Nanobody designs against a Parcubacteria single-stranded DNA-binding protein

Target, possibly one domain of the full protein: MILLSNLIITFMNKAQLIGNLTKDVELRNTQSGKIVGGVTLATNKTITDQAGNKNKQATFHNLVIWNKAAEILAQYAHKGSKIYVEGEISNRSYDKPDGTKGYVSEIIVQEFEFLDGKAPDGAEPRETTAAPRTAAAAPKKPVGESEQSGTEEISVKNIPF

Starting nanobody: QVQLVESGGGSVQAGGSLRLSCAASGSTISDLPMAWFRQAPGKGREGVAVISYSTAYADAVKGRFTISQDNAKNTLYLQMNSLKPEDTAMYYCAAANFRVRPYYLMNPGFLEYWGQGTQVTVSS

Predicted starting complex, target first:
């Protein structure tokens, strides 16, 4: 933004989140030669129900990360890693197989920070040939995340929540 | 596509000064973290200075080098004072496609875009 005699009107579209990755970042190459990373970030808040009981409410956020940022996040973060992210909200619709419209909200990551000590400074790179991490080895509670892995293009546009 | 072109390198005697420039095109320089790296013969590239929300410097250049940018000219600068023979290297301008604490951008693996470099030679 420039604050001069020629004021330029701008728009702001920004989300800021601190949460835990629900899985390892999935990297794919696009046909244009770019790298795209996809992952879901879980945030929690404590709510009090009508009986006075405290419960956690999880919210799941689709992250899309591009190019070097995606490579770095995938290299130094894993399922369960706590990170700060900041980015642009992108809301889209898509056609479902049943003819109705689906909607997806995603955050195009522009900034992140490692919050659990697994940063490049003192963290080992993510294992490249490590034993597979299965869903059974990583509890998913509350379970609301969808892990769509595959040979398909990574399209957060078509990931239901 | 971001393109970076360095200039201002040359030969100088120890104790002298140089100012490096990096002209950017294809993006607004204030939108990206920017950095200077250097590479001496037979060594890897090492971070010299980073500018993002704040600045960071390699210990070897603190107090002698200053990173800055001119947004109107879309140009990054490195003012190098009190030059030493060990500052002799090819100097590279670089940019990231994401923000993170400036310290992490001292790692060349975090930078997306690179210039071709400008040589700085400091004689005794």
């Amino acid at each position: 933004m420039i604050l001069l005699s020629n004021l330029i009107i701008t728009f702001m579209n920004k989300a800021q989140l601190i949460g835990n990755l629900t899985k390892d970042v999935e990297l794919r190459n696009t046909q244009s030669g770019k790298i795209v990373g996809g992952v879901t970030l879980a945030t929690n808040k404590t709510i009090t129900d009508q009986a006075g009981n405290k419960n956690k409410q999880a919210t799941f956020h689709n992250l899309v990360i591009w190019n070097k940022a995606a490579e770095i996040l995938a290299q130094y973060a894993h399922k369960g890693s706590k990170i700060y992210v900041e980015g642009e909200i992108s809301n889209r619709s898509y056609d479902k197989p049943d003819g109705t419209k689906g909607y997806v909200s995603e955050i195009i990551v522009q900034e992140f920070e490692f919050l659990d000590g697994k940063a490049p400074d003192g963290a080992e790179p993510r294992e490249t040939t490590a034993a597979p991490r299965t869903a059974a080895a990583a509890p998913k509670k509350p379970v609301g995340e969808s892990e769509q892995s595959g040979t398909e293009e990574i399209s957060v546009k078509n990931i239901p929540f | 596509q971001v393109q970076l072109v360095e200039s201002g390198g040359g030969s100088v005697q120890a104790g002298g000064s140089l100012r490096l420039s990096c002209a950017a095109s294809g993006s607004t320089i204030s939108d990206l973290p920017m950095a200077w790296f250097r590479q001496a013969p037979g060594k890897g590239r090492e971070g010299v200075a980073v500018i993002s929300y704040s600045t960071a410097y390699a210990d070897a250049v603190k107090g002698r080098f200053t990173i800055s940018q001119d947004n109107a000219k879309n140009t990054l600068y490195l003012q190098m004072n009190s030059l030493k023979p060990e500052d002799t290297a090819m100097y590279y301008c670089a940019a990231a496609n994401f923000r993170v604490r400036p310290y992490y951008l001292m790692n060349p693996g975090f930078l997306e875009y690179w210039g071709q470099g400008t040589q700085v030679t400091v004689s005794s």

The site takes in the target's helical Lys68, Ala69, Ile72 and Tyr76, a strand from Gln110 to Phe114, and a loop around Pro120. The nanobody meets it mainly through CDR3, with Tyr53 reaching in from CDR2. Numbering runs sequentially along each chain, without an antibody scheme. All structures and outcomes here are computed rather than measured, and real binding may differ.

Each design is built on the reference, the best design so far, and compared with it. The starting nanobody is the first reference.

Design 1. Swapping asparagine 97 to serine in CDR3 is expected to reduce affinity. Asn97 hydrogen-bonds to the target backbone at Trp66 and Ala69, whereas serine, probably too short to reach, makes no lasting contact. The nanobody also shifts, losing the hydrogen bonds from its Arg101 backbone to target Glu113 and from its Glu112 to the backbone of target Lys68.

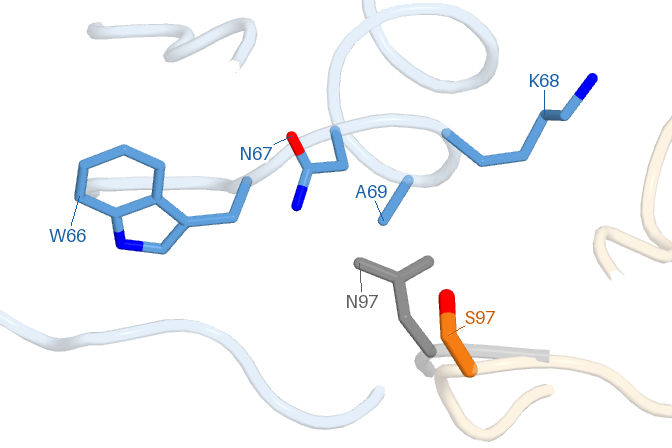
Asn97 to serine beside target Trp66, Asn67, Lys68 and Ala69, with the old side chain gray, the new one orange and target residues blue. In every panel, a dashed line is a polar contact in that particular model; only those that persist from model to model count as bonds in the text.

Design 2. With phenylalanine 110 changed to arginine in CDR3, expected affinity falls sharply. The ring rests against target Ile72, Tyr76 and Pro120, and without it the model cannot place the nanobody reliably. A flexible, charged side chain is probably a poor substitute on this largely nonpolar patch.

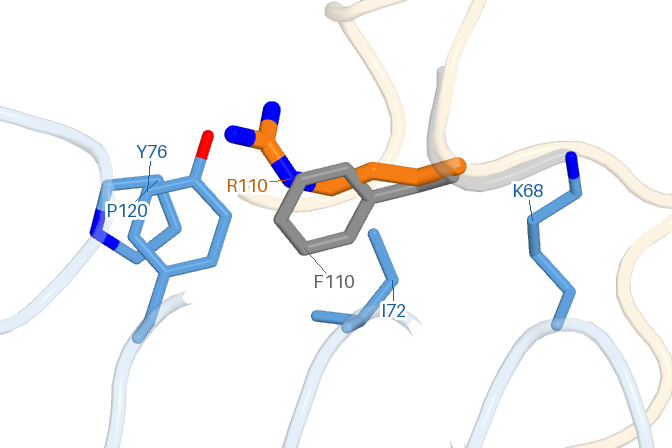
Phe110 to arginine, overlaid on the reference pose, with target Lys68, Ile72, Tyr76 and Pro120.

Design 3. Arginine 99 to tryptophan, also in CDR3, is expected to reduce affinity greatly. Arg99 forms main-chain hydrogen bonds with target Gln110 and Phe112 and lies against target Glu111. The variant has no dependable binding mode. Tryptophan could make the same backbone bonds in principle, so its bulk, or the loss of positive charge beside a glutamate, is the likelier cause.

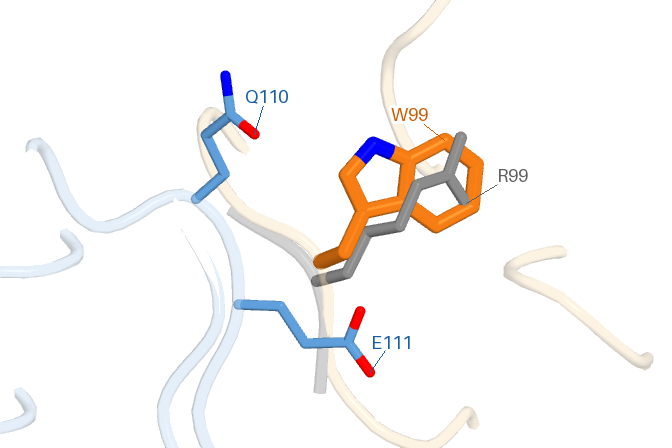
Arg99 to tryptophan, overlaid on the reference pose, with target Gln110 and Glu111.

Design 4. The swap of valine 100 to lysine in CDR3 brings a large expected reduction in affinity. Valine only grazes target Phe112 and Glu113, yet with lysine the docking becomes uncertain. Valine's compact, branched shape favors an extended backbone, which may help its neighbors align with the target strand.

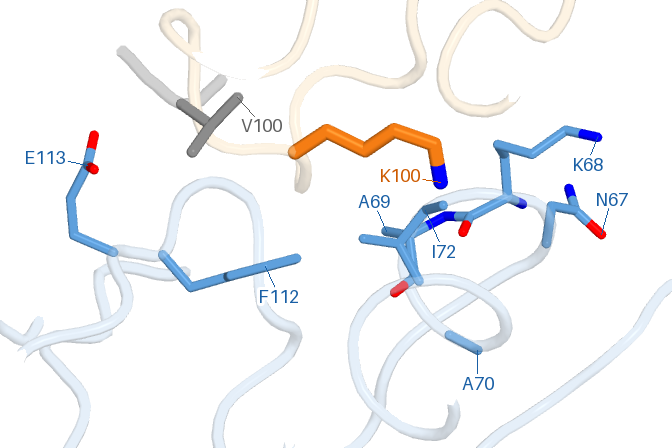
Val100 to lysine, overlaid on the reference pose, with target residues including Lys68, Ile72, Phe112 and Glu113.

Design 5. Changing leucine 111 to tyrosine in CDR3 is expected to reduce affinity severely. Leu111 has only a glancing contact with target Lys68, so its contacts do not explain why the variant finds no reliable position. A large ring may disturb the loop's own packing.

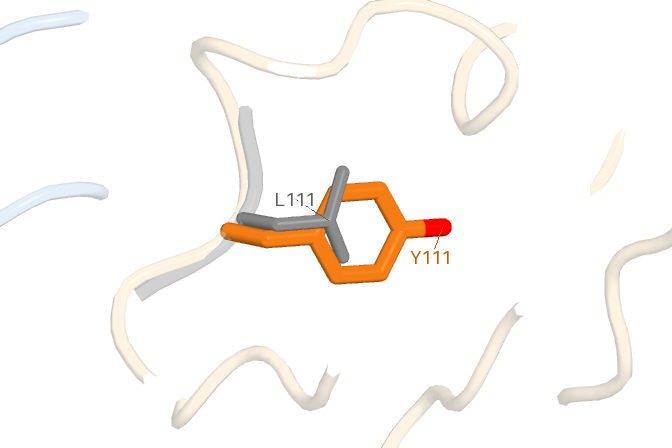
Leu111 to tyrosine, overlaid on the reference pose, with no target residue near enough to draw.

Design 6. For phenylalanine 98 to aspartate in CDR3, the expectation is much lower affinity. Phe98 nestles among target Lys68, Ala69, Ile72 and Phe112, where helix meets strand. With aspartate, no convincing complex emerges. The likely cost is losing the aromatic surface while putting a charge among mostly nonpolar groups.

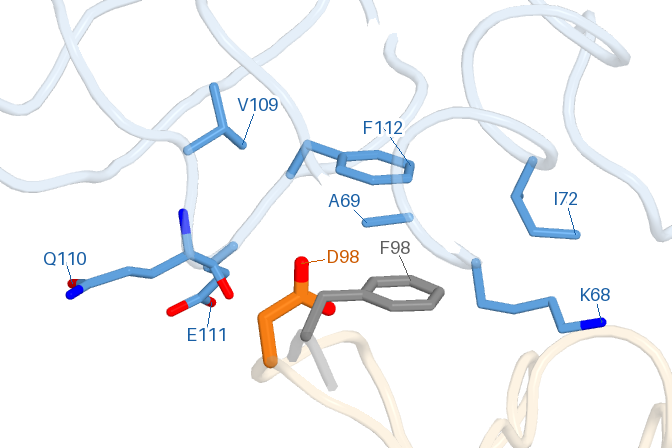
Phe98 to aspartate, overlaid on the reference pose, with target residues including Lys68, Ala69, Ile72 and Phe112.

Design 7. Phenylalanine 110 to glycine is expected to reduce affinity drastically. Nothing remains to cover target Ile72, Tyr76 and Pro120, and the nanobody's placement is unresolved. Since both arginine and glycine fare badly, the ring itself seems to matter, although glycine may also loosen the loop.

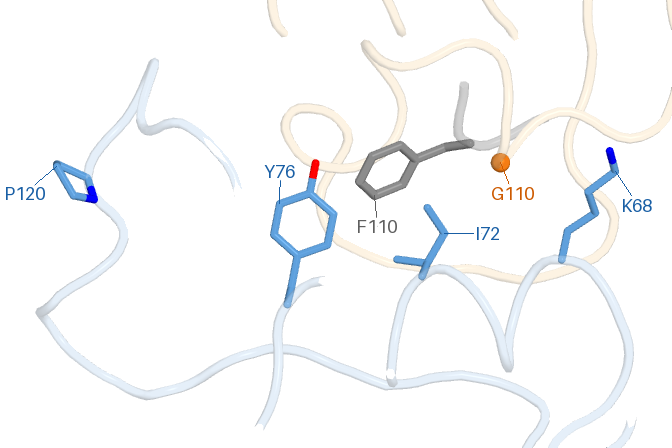
Phe110 to glycine, with target Lys68, Ile72, Tyr76 and Pro120.

Design 8. Combining asparagine 97 to serine with phenylalanine 110 to proline lowers expected affinity steeply. The pair removes the amide that bonds to the target backbone and the ring on the nonpolar patch, leaving no trustworthy pose. Ser97 alone still docks in design 1, so proline probably accounts for the further damage.

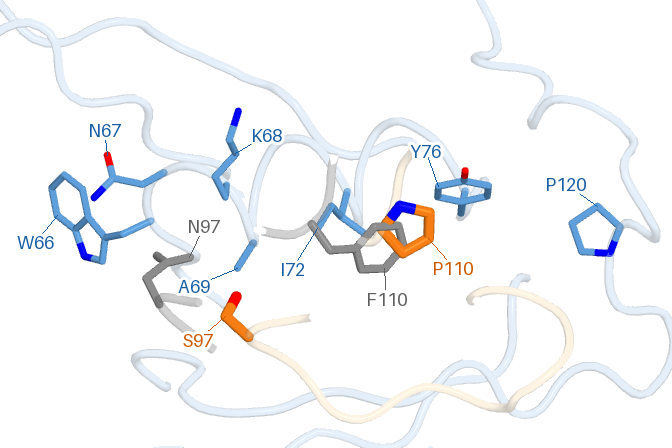
Asn97 to serine and Phe110 to proline, with target residues including Trp66, Ala69, Ile72, Tyr76 and Pro120.

Design 9. Swapping tyrosine 104 to valine in CDR3 is expected to reduce affinity by a wide margin. Tyr104 leans on target Ala119 and Pro120, and the variant cannot be positioned with confidence. Aromatic rings stack well against proline, and valine probably lacks the reach and flat face to do the same.

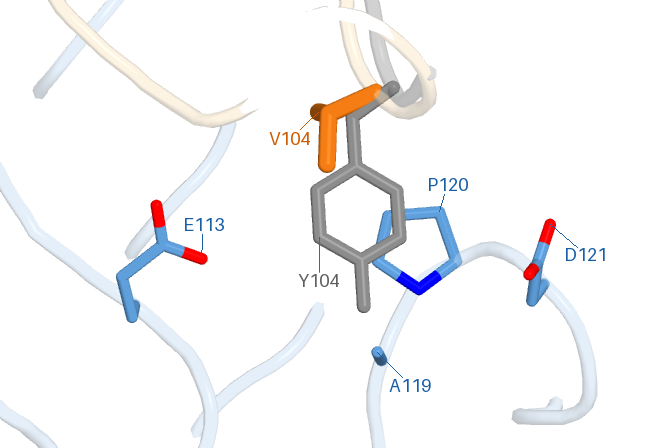
Tyr104 to valine, overlaid on the reference pose, with target Glu113, Ala119, Pro120 and Asp121.

Design 10. When arginine 101 goes to glutamine in CDR3, a large drop in affinity is expected. Arg101 lies along target Glu113, hydrogen-bonds to it through the backbone and forms a salt bridge with it. Neutral glutamine cannot supply the charge pairing, which may be why no clear binding mode remains.

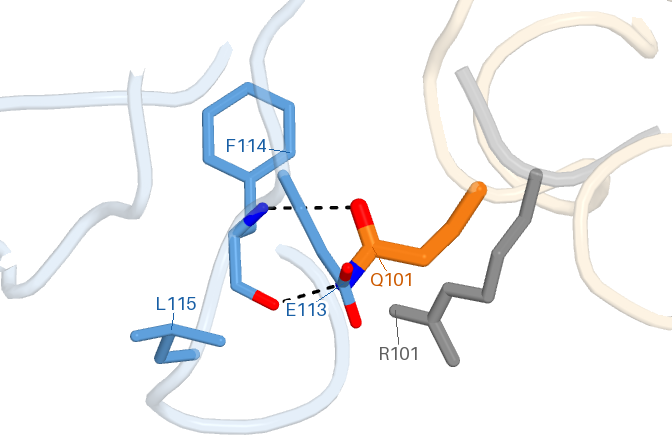
Arg101 to glutamine, with target Glu113, Phe114 and Leu115.

Design 11. Tyrosine 104 to phenylalanine, together with asparagine 107 to lysine in CDR3, is expected to reduce affinity greatly. The first swap keeps the ring used against target Ala119 and Pro120 but drops its hydroxyl. The second adds charge where asparagine just brushes target Tyr76. The docking is unreliable, and either swap could be responsible.

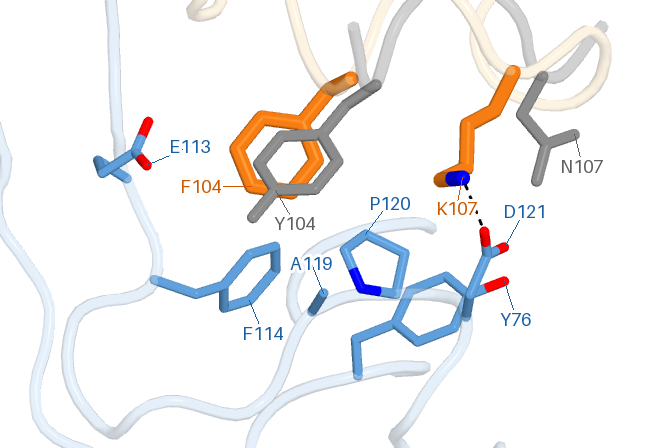
Tyr104 to phenylalanine and Asn107 to lysine, with target residues including Tyr76, Ala119 and Pro120.

Design 12. Valine 100 to leucine gives far lower expected affinity. The side chain stays nonpolar, yet the complex is no longer well defined, which valine's faint contact with target Phe112 and Glu113 hardly explains. Leucine and lysine are both longer than valine and lack its branch next to the backbone, so shape may be the constraint.

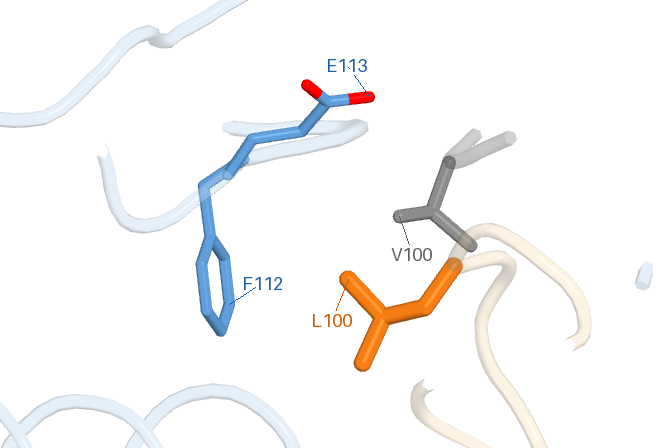
Val100 to leucine, with target Phe112 and Glu113.

Design 13. Pairing tyrosine 104 to methionine with glutamate 112 to glutamine in CDR3 is expected to reduce affinity heavily. The ring against target Ala119 and Pro120 goes, as does the charge on Glu112, which touches target Lys68 and hydrogen-bonds to its backbone. No credible pose results, and this design cannot separate the two effects.

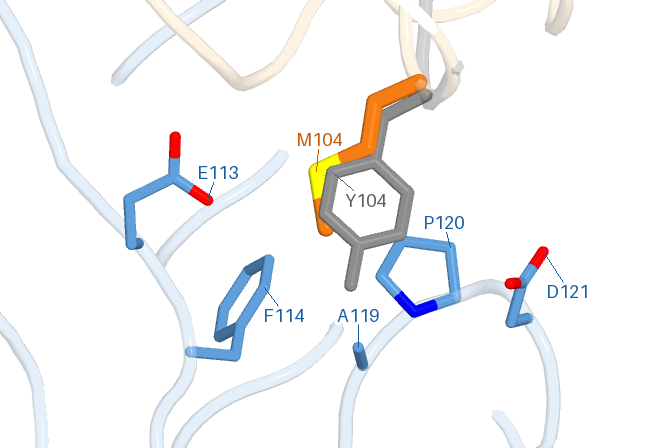
Tyr104 to methionine, overlaid on the reference pose, with target Glu113, Phe114, Ala119, Pro120 and Asp121.

Design 14. Swapping tyrosine 53 to arginine in CDR2 is expected to enhance affinity. Tyrosine hydrogen-bonds to target Glu111, whereas arginine forms salt bridges with both Glu111 and Glu86 as the nanobody shifts position. A long, positive side chain appears well matched to these acidic strand residues. This design becomes the reference.

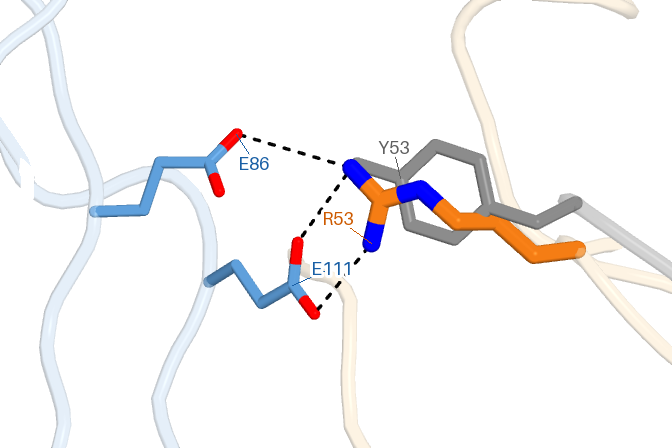
Tyr53 to arginine, with target Glu86 and Glu111.

Design 15. Arginine 53 back to tyrosine, plus asparagine 107 to tryptophan, brings a steep fall in expected affinity. The salt-bridging arginine is gone, a bulky ring replaces an asparagine with no persistent target contact, and the placement becomes doubtful. This sequence differs from the starting nanobody only by Trp107, so tryptophan probably causes the loss of a defined pose, perhaps through crowding. Design 14 stays the reference.

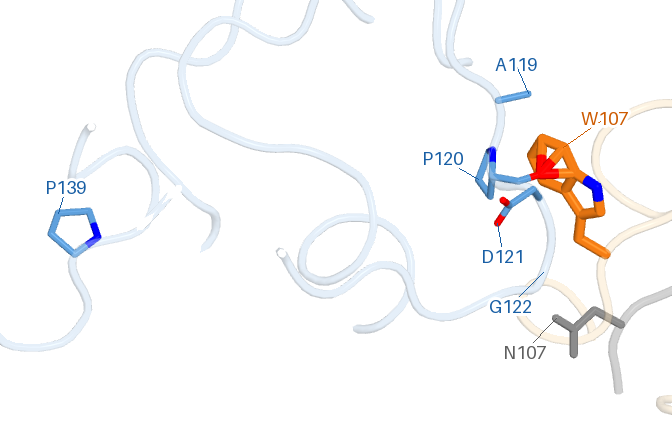
Asn107 to tryptophan, with target Ala119, Pro120, Asp121, Gly122 and Pro139.

Design 16. With phenylalanine 98 to tyrosine and asparagine 107 to methionine, affinity is expected to rise. Tyr98 keeps the aromatic contact with target Lys68, Ala69 and Phe112, though not Ile72. Met107, slim and nonpolar, settles against target Pro120, where asparagine had no steady partner. The nanobody shifts and Asn97 loses its hydrogen bonds to the target backbone, so these seem dispensable in this arrangement. Neither swap can be credited alone, and both join Arg53 in the new reference.

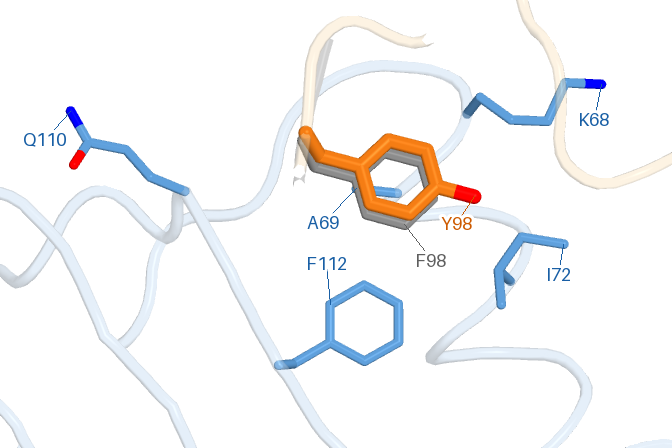
Phe98 to tyrosine, with target Lys68, Ala69, Ile72, Gln110 and Phe112.

Design 17. Glutamate 112 to glutamine is expected to reduce affinity sharply. The nanobody's Glu112 rests on target Asn67 and Lys68. Glutamine keeps the Lys68 contact and hydrogen-bonds to that residue's backbone, and nanobody Tyr103 gains contact with target Asp121. However, the hydrogen bond from the Arg101 backbone to target Glu113 disappears. That loss, or the missing negative charge near the lysine, may outweigh the gains. Design 16 stays the reference.

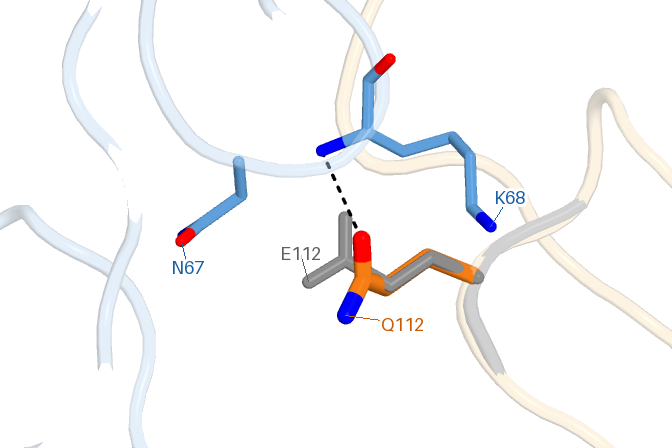
Glu112 to glutamine, with the reference overlaid on the new pose, beside target Asn67 and Lys68.

Design 18. Changing leucine 111 to isoleucine is expected to enhance affinity. Both side chains merely skim target Lys68, so direct contacts do not account for the gain. Given the result with tyrosine, this position may favor an aliphatic shape that supports the loop. The swap is kept.

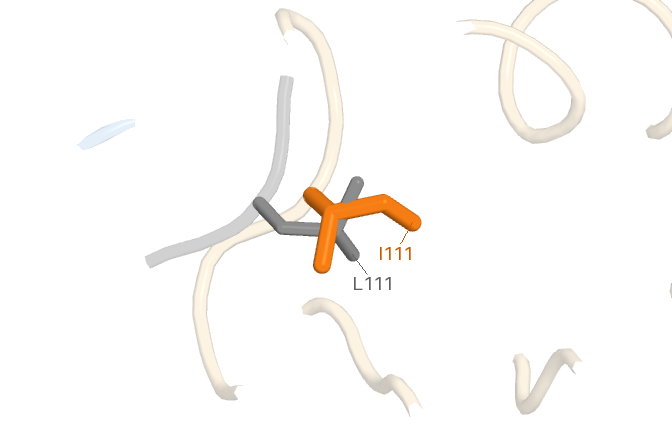
Leu111 to isoleucine, with no target residue near enough to draw.

Design 18 is the best overall, with a confidently modelled interface and much higher predicted affinity than the starting nanobody. It carries Arg53, Tyr98, Met107 and Ile111.

Final nanobody: QVQLVESGGGSVQAGGSLRLSCAASGSTISDLPMAWFRQAPGKGREGVAVISRSTAYADAVKGRFTISQDNAKNTLYLQMNSLKPEDTAMYYCAAANYRVRPYYLMMPGFIEYWGQGTQVTVSS

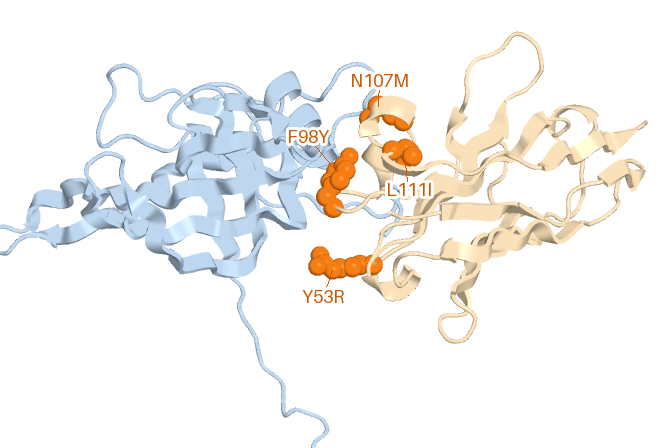
The final complex, with the target pale blue, the nanobody pale orange and side chains that differ from the start as orange spheres.

For this target, the predictions favor a CDR3 that pairs with the exposed strand and covers the nearby nonpolar surfaces with aromatic rings. Nanobody position 98 suits tyrosine or phenylalanine against target Lys68, Ala69 and Phe112. Position 110 suits phenylalanine against target Ile72, Tyr76 and Pro120, and position 104 suits tyrosine, which finishes against target Phe114 and Pro120.

Along the acidic strands, the predictions favor arginines: Arg53 for salt bridges with target Glu86 and Glu111, Arg99 with its backbone bonded to target Gln110 and Phe112, and Arg101 against target Glu113. The nanobody's Glu112 is best kept acidic beside target Lys68. Shape appears to matter in the supporting positions, with valine preferred at 100, isoleucine at 111 and asparagine over serine at 97. Methionine at 107 is supported only in company with Tyr98.

The predictions argue against removing the rings at 98, 104 or 110, neutralizing 101 or 112, lengthening the side chain at 100, and introducing bulky aromatics at 99, 107 or 111.